Target, Immunity protein 26: MKKHLLEGKVIGIPLGEQLFLTGLITRQNKDILLGYFFKQTYRNLPTITEWKPSEVCLICLFSALGIKNKEWEIIGDFPMWNRQEWEVPTFKLRDPINESVYYAIAYDDNIISSKRYRITEEEAEKYYRDGIYGYKAVEAVLSNKI

Starting minibinder, 76 residues: NEIIGETDLPLYDFIILLVESHERNGIFFTIGLYPDPDDPHKYLVVLEKQDGSEIWVNIVVDDDLIVKRFRMRDDN

Co-folded model of the target and the binder:
């Protein structure tokens, strides 16, 4: 498995006719990627030299399939890429059997393993949802944020 | 409907295979991976679809976290 080939890559996410968002891949474990997705929309994808991170609207683990099948475009390498500036955030997970129970999920820096601990529903509100998103699910979530 | 199978994939490779195989057939979220509190060799994966329906996958692994058996069924 090629390691870390996608870290620091900026990607374009098609959301419709002349409608794109962008993201930054910050971690990679095989075909599982960690993405920061940004609120700025584009009618046409910017060049890498034009691109700057905007307000983050989603952070999630997601499938590399959309990149591998060329539905999502790689714009280029972020020139200011610095791994330490882009933390792996804590995520939330709702227990599927006891829906009153929430966990925080803390991954290691390479998203290989995680630790979990119980949190309150109130504490969970500040975290993004844990889980590996399919690339079409990422598109759907992003569409609802714009 | 219920699908029972065997494999020799590492746990996380198996999870991404599930995501990718279902992804080709529709939009969904993967909710995550739940270790069984009483059996370190058992896991539950719940795949949530856009309409809120779920696919539940019960997984049995060996000591090296290699998936040996799985049972998959649609929820509701």
């Amino acid at each position: 498995m090629k390691k870390h080939l996608l870290e620091g890559k900026v990607i374009g996410i098609p959301l419709g006719e002349q409608l794109f968002l962008t993201g930054l891949i910050t971690r990679q474990n095989k075909d599982i990627l960690l993405g920061y997705f940004f609120k700025q929309t584009y009618r046409n994808l910017p060049t890498i030299t034009e691109w700057k991170p905007s307000e983050v609207c989603l952070i999630c683990l997601f499938s590399a399939l959309g990149i591998k099948n060329k539905e999502w475009e790689i714009i280029g390498d972020f020139p200011m890429w610095n791994r330490q500036e882009w933390e792996v955030p804590t995520f939330k997970l709702r227990d599927p059997i006891n829906e009153s129970v929430y966990y925080a999920i803390a991954y290691d820096d390479n998203i290989i393993s995680s630790k979990r601990y119980r949190i309150t529903e109130e504490e969970a509100e500040k975290y993004y949802r844990d889980g590996i998103y399919g690339y079409k699910a990422v598109e759907a979530v992003l569409s609802n944020k714009i | 409907n219920e699908i029972i199978g065997e494999t020799d994939l590492p746990l996380y490779d198996f999870i991404i295979l599930l995501v990718e195989s279902h992804e080709r057939n529709g939009i969904f979220f993967t909710i995550g991976l739940y270790p069984d509190p009483d059996d370190p060799h058992k896991y539950l994966v719940v795949l949530e679809k856009q309409d809120g329906s779920e696919i539940w996958v019960n997984i049995v692994v060996d000591d090296d976290l290699i998936v040996k058996r799985f049972r998959m069924r649609d929820d509701n």

The site centred on the target's R129–G134 loop and the helix after it. The binder's first helix reached target K30, I32, L65 and K68, while its strands covered target L93 and P96. All structures and binding effects described here were computed, not measured.

## Candidate 1: F28P

Binder loop residue F28 only grazed target G134 and A137. With F28P, predicted binding was about level with the starting design, which remained the reference, the best design so far. Proline rested against target K136 and A137, while binder E23 traded a hydrogen bond to target K136 for one to S63. These shifts may have balanced out.

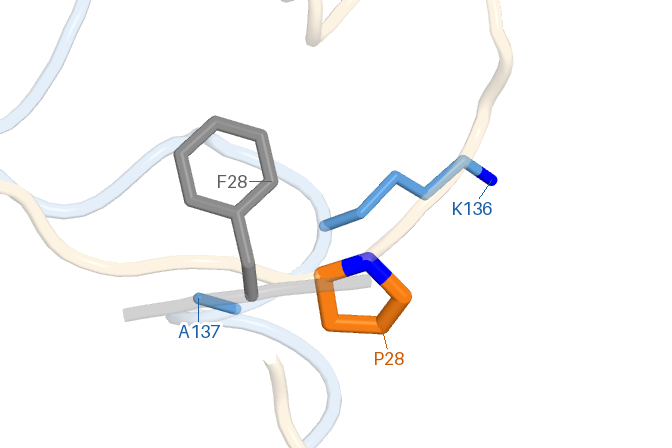
F28P beside target K136 and A137, with the old side chain gray, the new one orange and target residues blue. Dashes in these pictures mark polar contacts in a single prediction; a bond that most other predictions lack is treated as absent in the text.

## Candidate 2: I31T+G32Y

On the binder's second strand, I31 and G32 brushed target L93, and I31 also skimmed R129–G131. The computed verdict was neutral. Threonine made a backbone hydrogen bond with target I132, and tyrosine lay against L93 and R129–G131, hydrogen-bonding to R129. More contact brought no evident benefit.

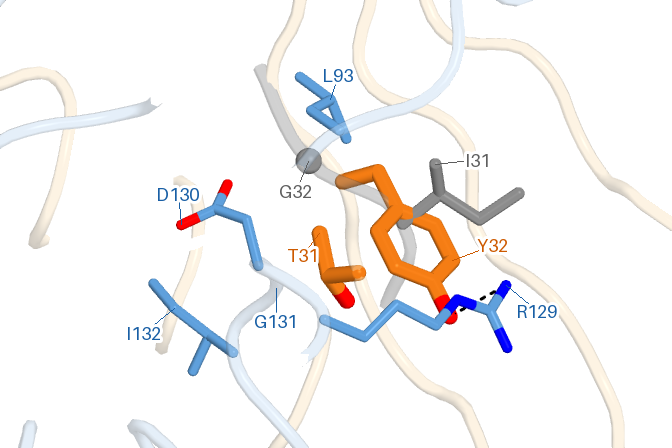
I31T+G32Y with target L93 and R129–I132.

## Candidate 3: E23V+E48Y

Binder helix residue E23 hydrogen-bonded to the backbone of target Y135 and K136, while E48, on the third strand, formed a salt bridge with target R129. This variant was predicted to bind far more weakly than the reference. It could not be placed reliably on the target. Losing those polar interactions was a plausible cause, though neither change could be singled out.

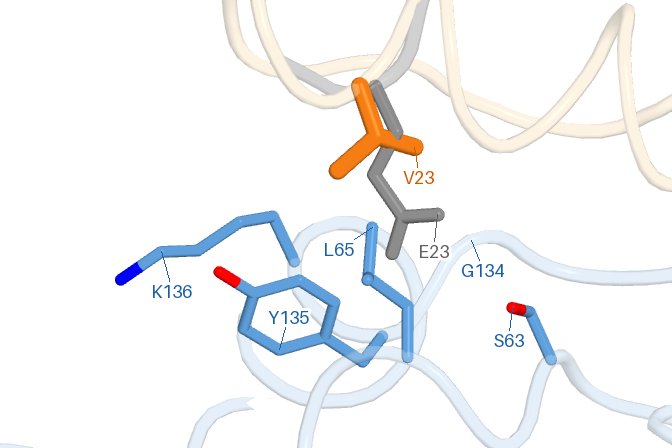
E23V near target G134, Y135 and K136.

## Candidate 4: I16M

I16, in the binder's helix, rested on target I32. With I16M, the modelled grip neither tightened nor loosened appreciably. Methionine kept that contact and reached target D31, suggesting that another hydrophobic side chain could do the same job.

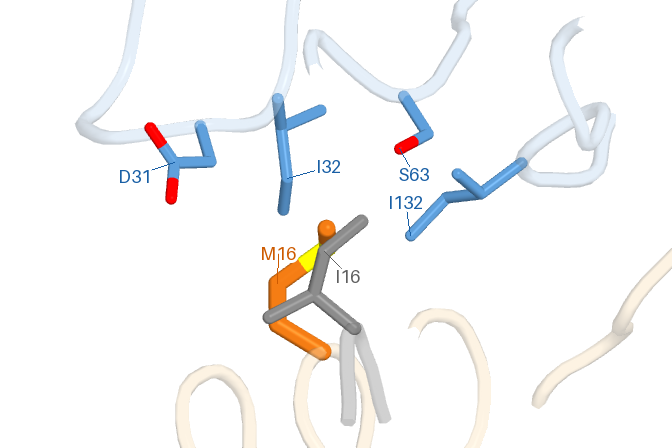
I16M with target D31, I32, S63 and I132.

## Candidate 5: E23L

Besides making its hydrogen bonds, binder E23 lay against target G134 and Y135. The binder bearing E23L was expected to stick less well than the reference. Its placement was uncertain. Backbone amides at the start of a helix favor polar partners, which may explain why leucine suited this spot poorly.

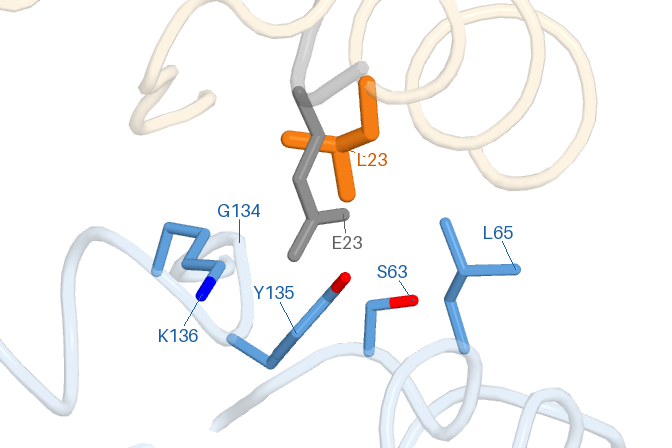
E23L near target G134, Y135 and K136.

## Candidate 6: G32K

Binder G32, lacking a side chain, scarcely reached target L93. G32K gave a roughly equivalent binder in the prediction. Lysine settled against L93 but brought its positive charge near target R129, so repulsion may have offset the added packing.

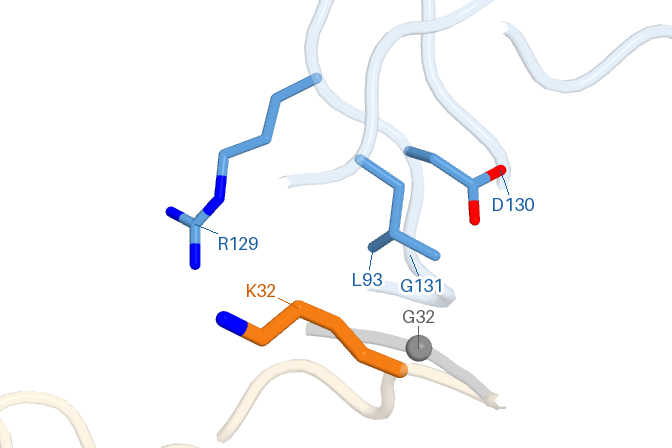
G32K with target L93 and R129–G131.

## Candidate 7: I16Q

Binder I16 offered target I32 a nonpolar partner. I16Q was a predicted regression from the reference. No dependable bound arrangement emerged. Since the similarly sized methionine had been tolerated, glutamine's polarity was the likely problem.

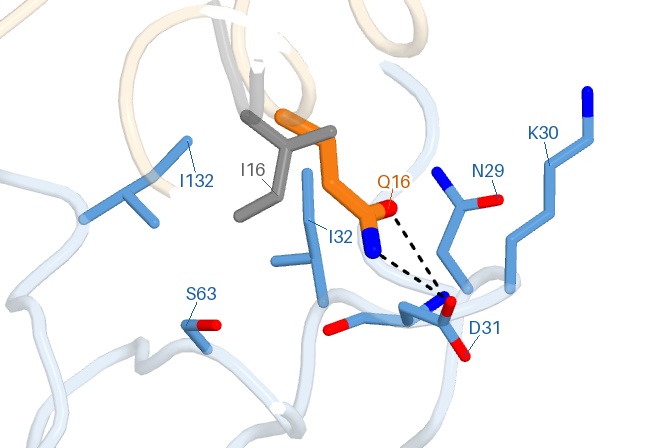
I16Q near target D31, I32 and I132.

## Candidate 8: E23N

Binder E23 sat where the target's loop turned into a helix, bonding to Y135 and K136. E23N was computed to be about neutral for binding. Asparagine retained contact with target G134 but lost the hydrogen bonds. Set beside leucine, this suggested that polarity mattered more than those particular bonds.

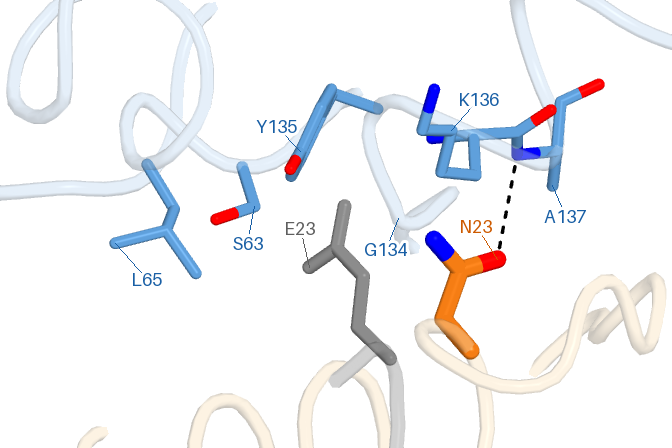
E23N with target S63, L65 and G134–A137.

## Candidate 9: D13W+E20M

In the binder's helix, D13 and E20 formed salt bridges with target K30 and K68, respectively. Against the reference, this variant was predicted to bind more weakly. Its position on the target was unresolved. Removing both acidic partners of the lysines may have been responsible.

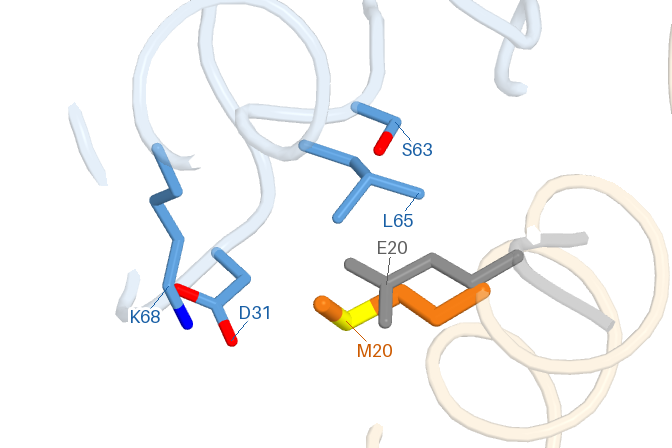
E20M near target D31, S63, L65 and K68.

## Candidate 10: T30I+I31A

Binder T30 held target I132 through packing and hydrogen bonds, while I31 made only glancing contacts. The modelled grip tightened greatly, and T30I+I31A became the reference. I30 lay against target R129 and Y133, A31 took over the backbone bond to I132, and binder L44 met target P96. The strand seemed to have settled differently along the target's loop, though neither change was tested alone.

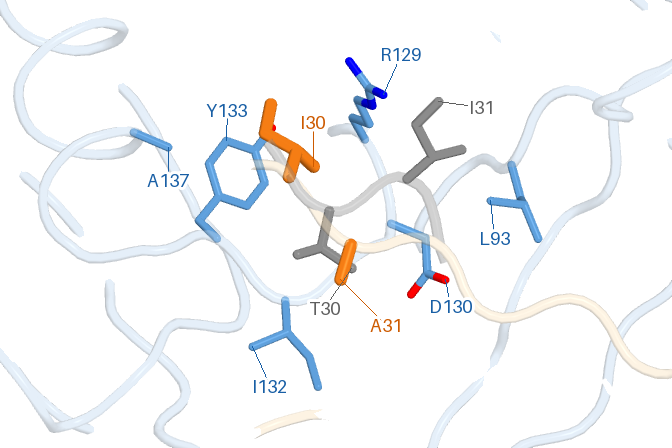
T30I+I31A with target R129, I132 and Y133.

## Candidate 11: I15Q+A31W

Binder helix residue I15 just reached target I132, whose backbone paired with binder A31. The binder bearing I15Q+A31W was expected to stick less well than the new reference. Glutamine leaned on I132, but tryptophan lost the backbone bond and only skimmed target D130 and G131. Its bulk may have disturbed the pairing.

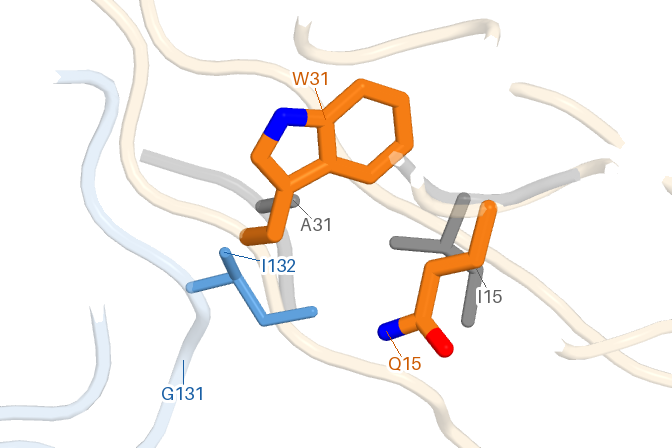
I15Q+A31W with target G131 and I132.

## Candidate 12: E20D+A31I

Binder E20 touched target L65 and paired with K68, while binder A31 bonded to target I132. The prediction was an impaired binder. Aspartate kept L65 and hydrogen-bonded to target S63 but lost the salt bridge. Isoleucine preserved the backbone bond, while binder L44 left target P96. Either the shorter acid or the bulkier strand residue could have been at fault.

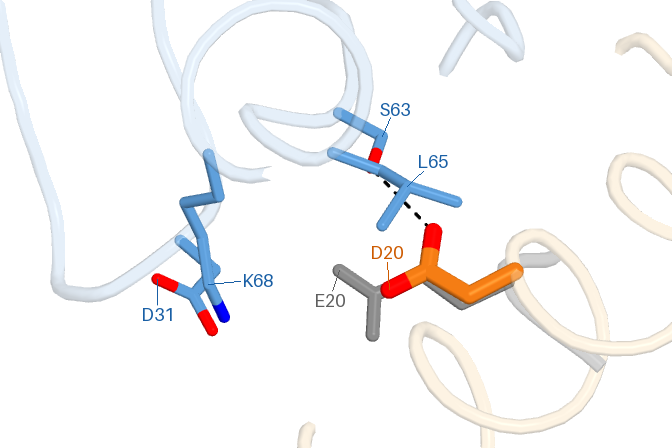
E20D with target D31, S63, L65 and K68.

## Candidate 13: F29V

In the reference, binder loop residue F29 made a backbone hydrogen bond with target G134. F29V brought a large predicted improvement and was carried forward. Valine made the same bond, so the contacts did not explain the gain. Its branched side chain might have favored the extended backbone shape used in strand pairing.

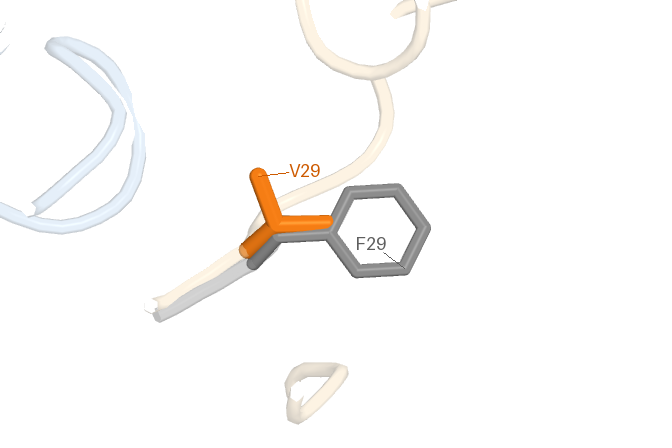
F29V, with no target residue close enough to be drawn.

## Candidate 14: A31Q

Binder A31 still paired with the backbone of target I132. A31Q was computed to destabilize binding. Glutamine kept that bond and added packing and hydrogen bonding to I132, but binder Y12 and W56 lost their contacts with target I132 and I97, respectively. Accommodating the longer side chain apparently carried a cost elsewhere.

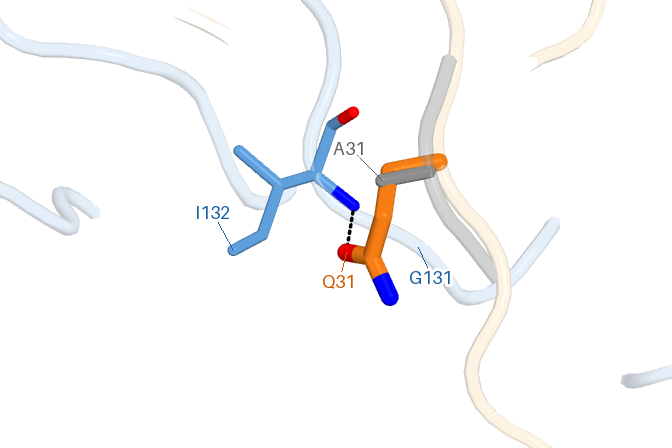
A31Q with target G131 and I132.

## Candidate 15: Y12W+A31Y

Binder helix residue Y12 rested on target I32 and I132, the latter also the partner of binder A31. This variant was predicted to bind far more weakly than the reference. Tryptophan merely brushed target I112, and the new tyrosine lost the backbone bond, grazing target D130 and G131. Both larger rings may have fitted poorly around I132.

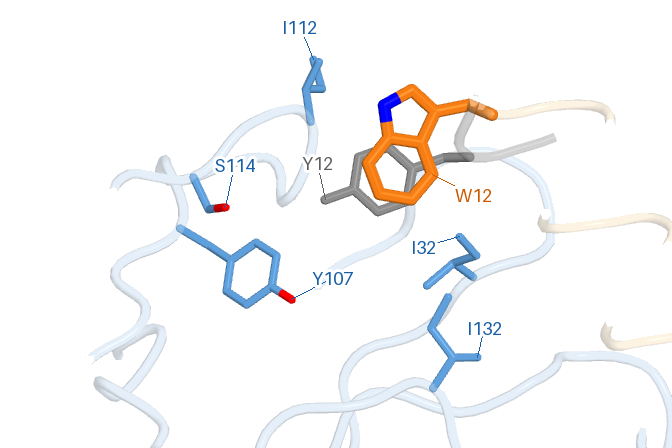
Y12W with target I32, I112 and I132.

## Candidate 16: E20T

Binder E20 paired with target K68 but also sat near the negatively charged target D31. With E20T, the modelled grip stayed about the same. Threonine kept the contact with target L65 and shed both attraction and repulsion, which perhaps cancelled.

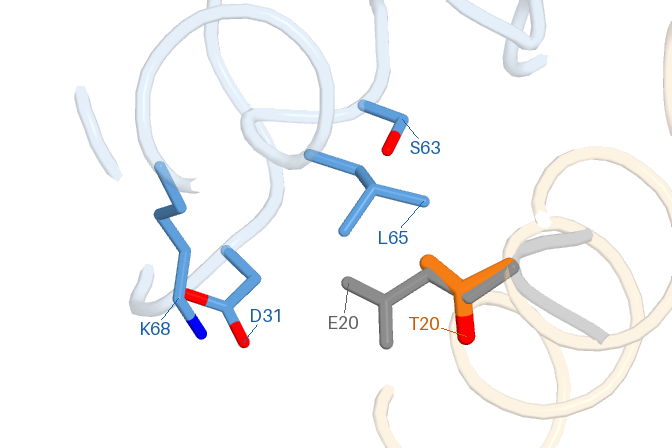
E20T with target D31, S63, L65 and K68.

## Candidate 17: F28P

Binder F28 now lay against target A137 and A140. The binder bearing F28P was expected to stick better, and it became the reference. Proline met target K136 and A137, and binder E23 and Y34 gained hydrogen bonds to the backbones of target K136 and R94, respectively. Binder E23 left target S63 and L65, and binder W56 left target I97. Neutral in the starting design, proline's rigidity may have helped only once binder positions 29–31 had changed.

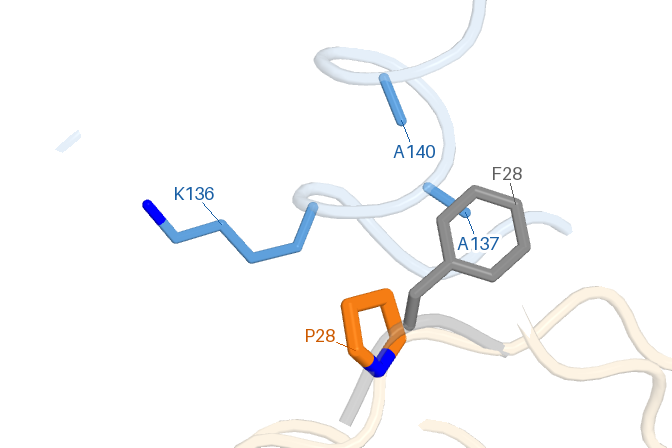
F28P with target K136, A137 and A140.

## What the target wants

The best design carried F28P+F29V+T30I+I31A. It was predicted to bind far better than the start, with a confidently modelled interface.

Final sequence: NEIIGETDLPLYDFIILLVESHERNGIPVIAGLYPDPDDPHKYLVVLEKQDGSEIWVNIVVDDDLIVKRFRMRDDN

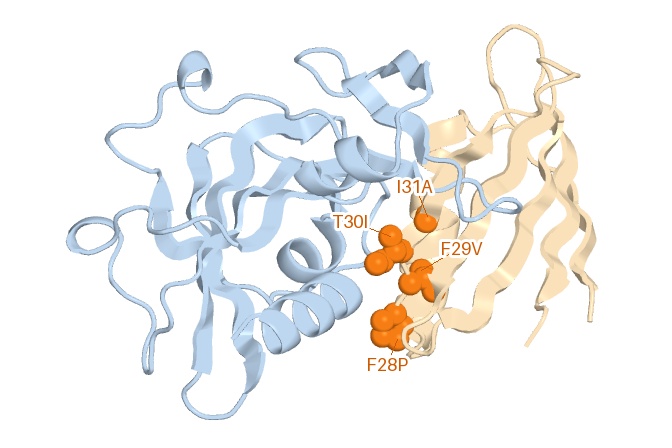
The final complex, with the target pale blue, the binder pale orange and side chains that differ from the start as orange spheres.

The predictions favored a binder segment at positions 28–31 that paired its backbone with target I132 and G134. That meant proline at 28 once its neighbors were in place, valine at 29, and isoleucine at 30 together with a small alanine at 31. Every candidate that enlarged A31 fared worse, although only glutamine was tested alone.

On the binder's helix, they favored a hydrophobic residue at 16 and a polar one at 23, while position 20 accepted threonine as well as glutamate. The final model also kept binder Y12 against target I32 and I132, binder Y34, L44 and W56 around target P96, and salt bridges from binder D13 and E48 to target K30 and R129, though their individual contributions were not isolated.

The predictions argued against bulk at binder position 31, glutamine at 16, aliphatic residues at 23, and replacing both D13 and E20 with hydrophobic side chains.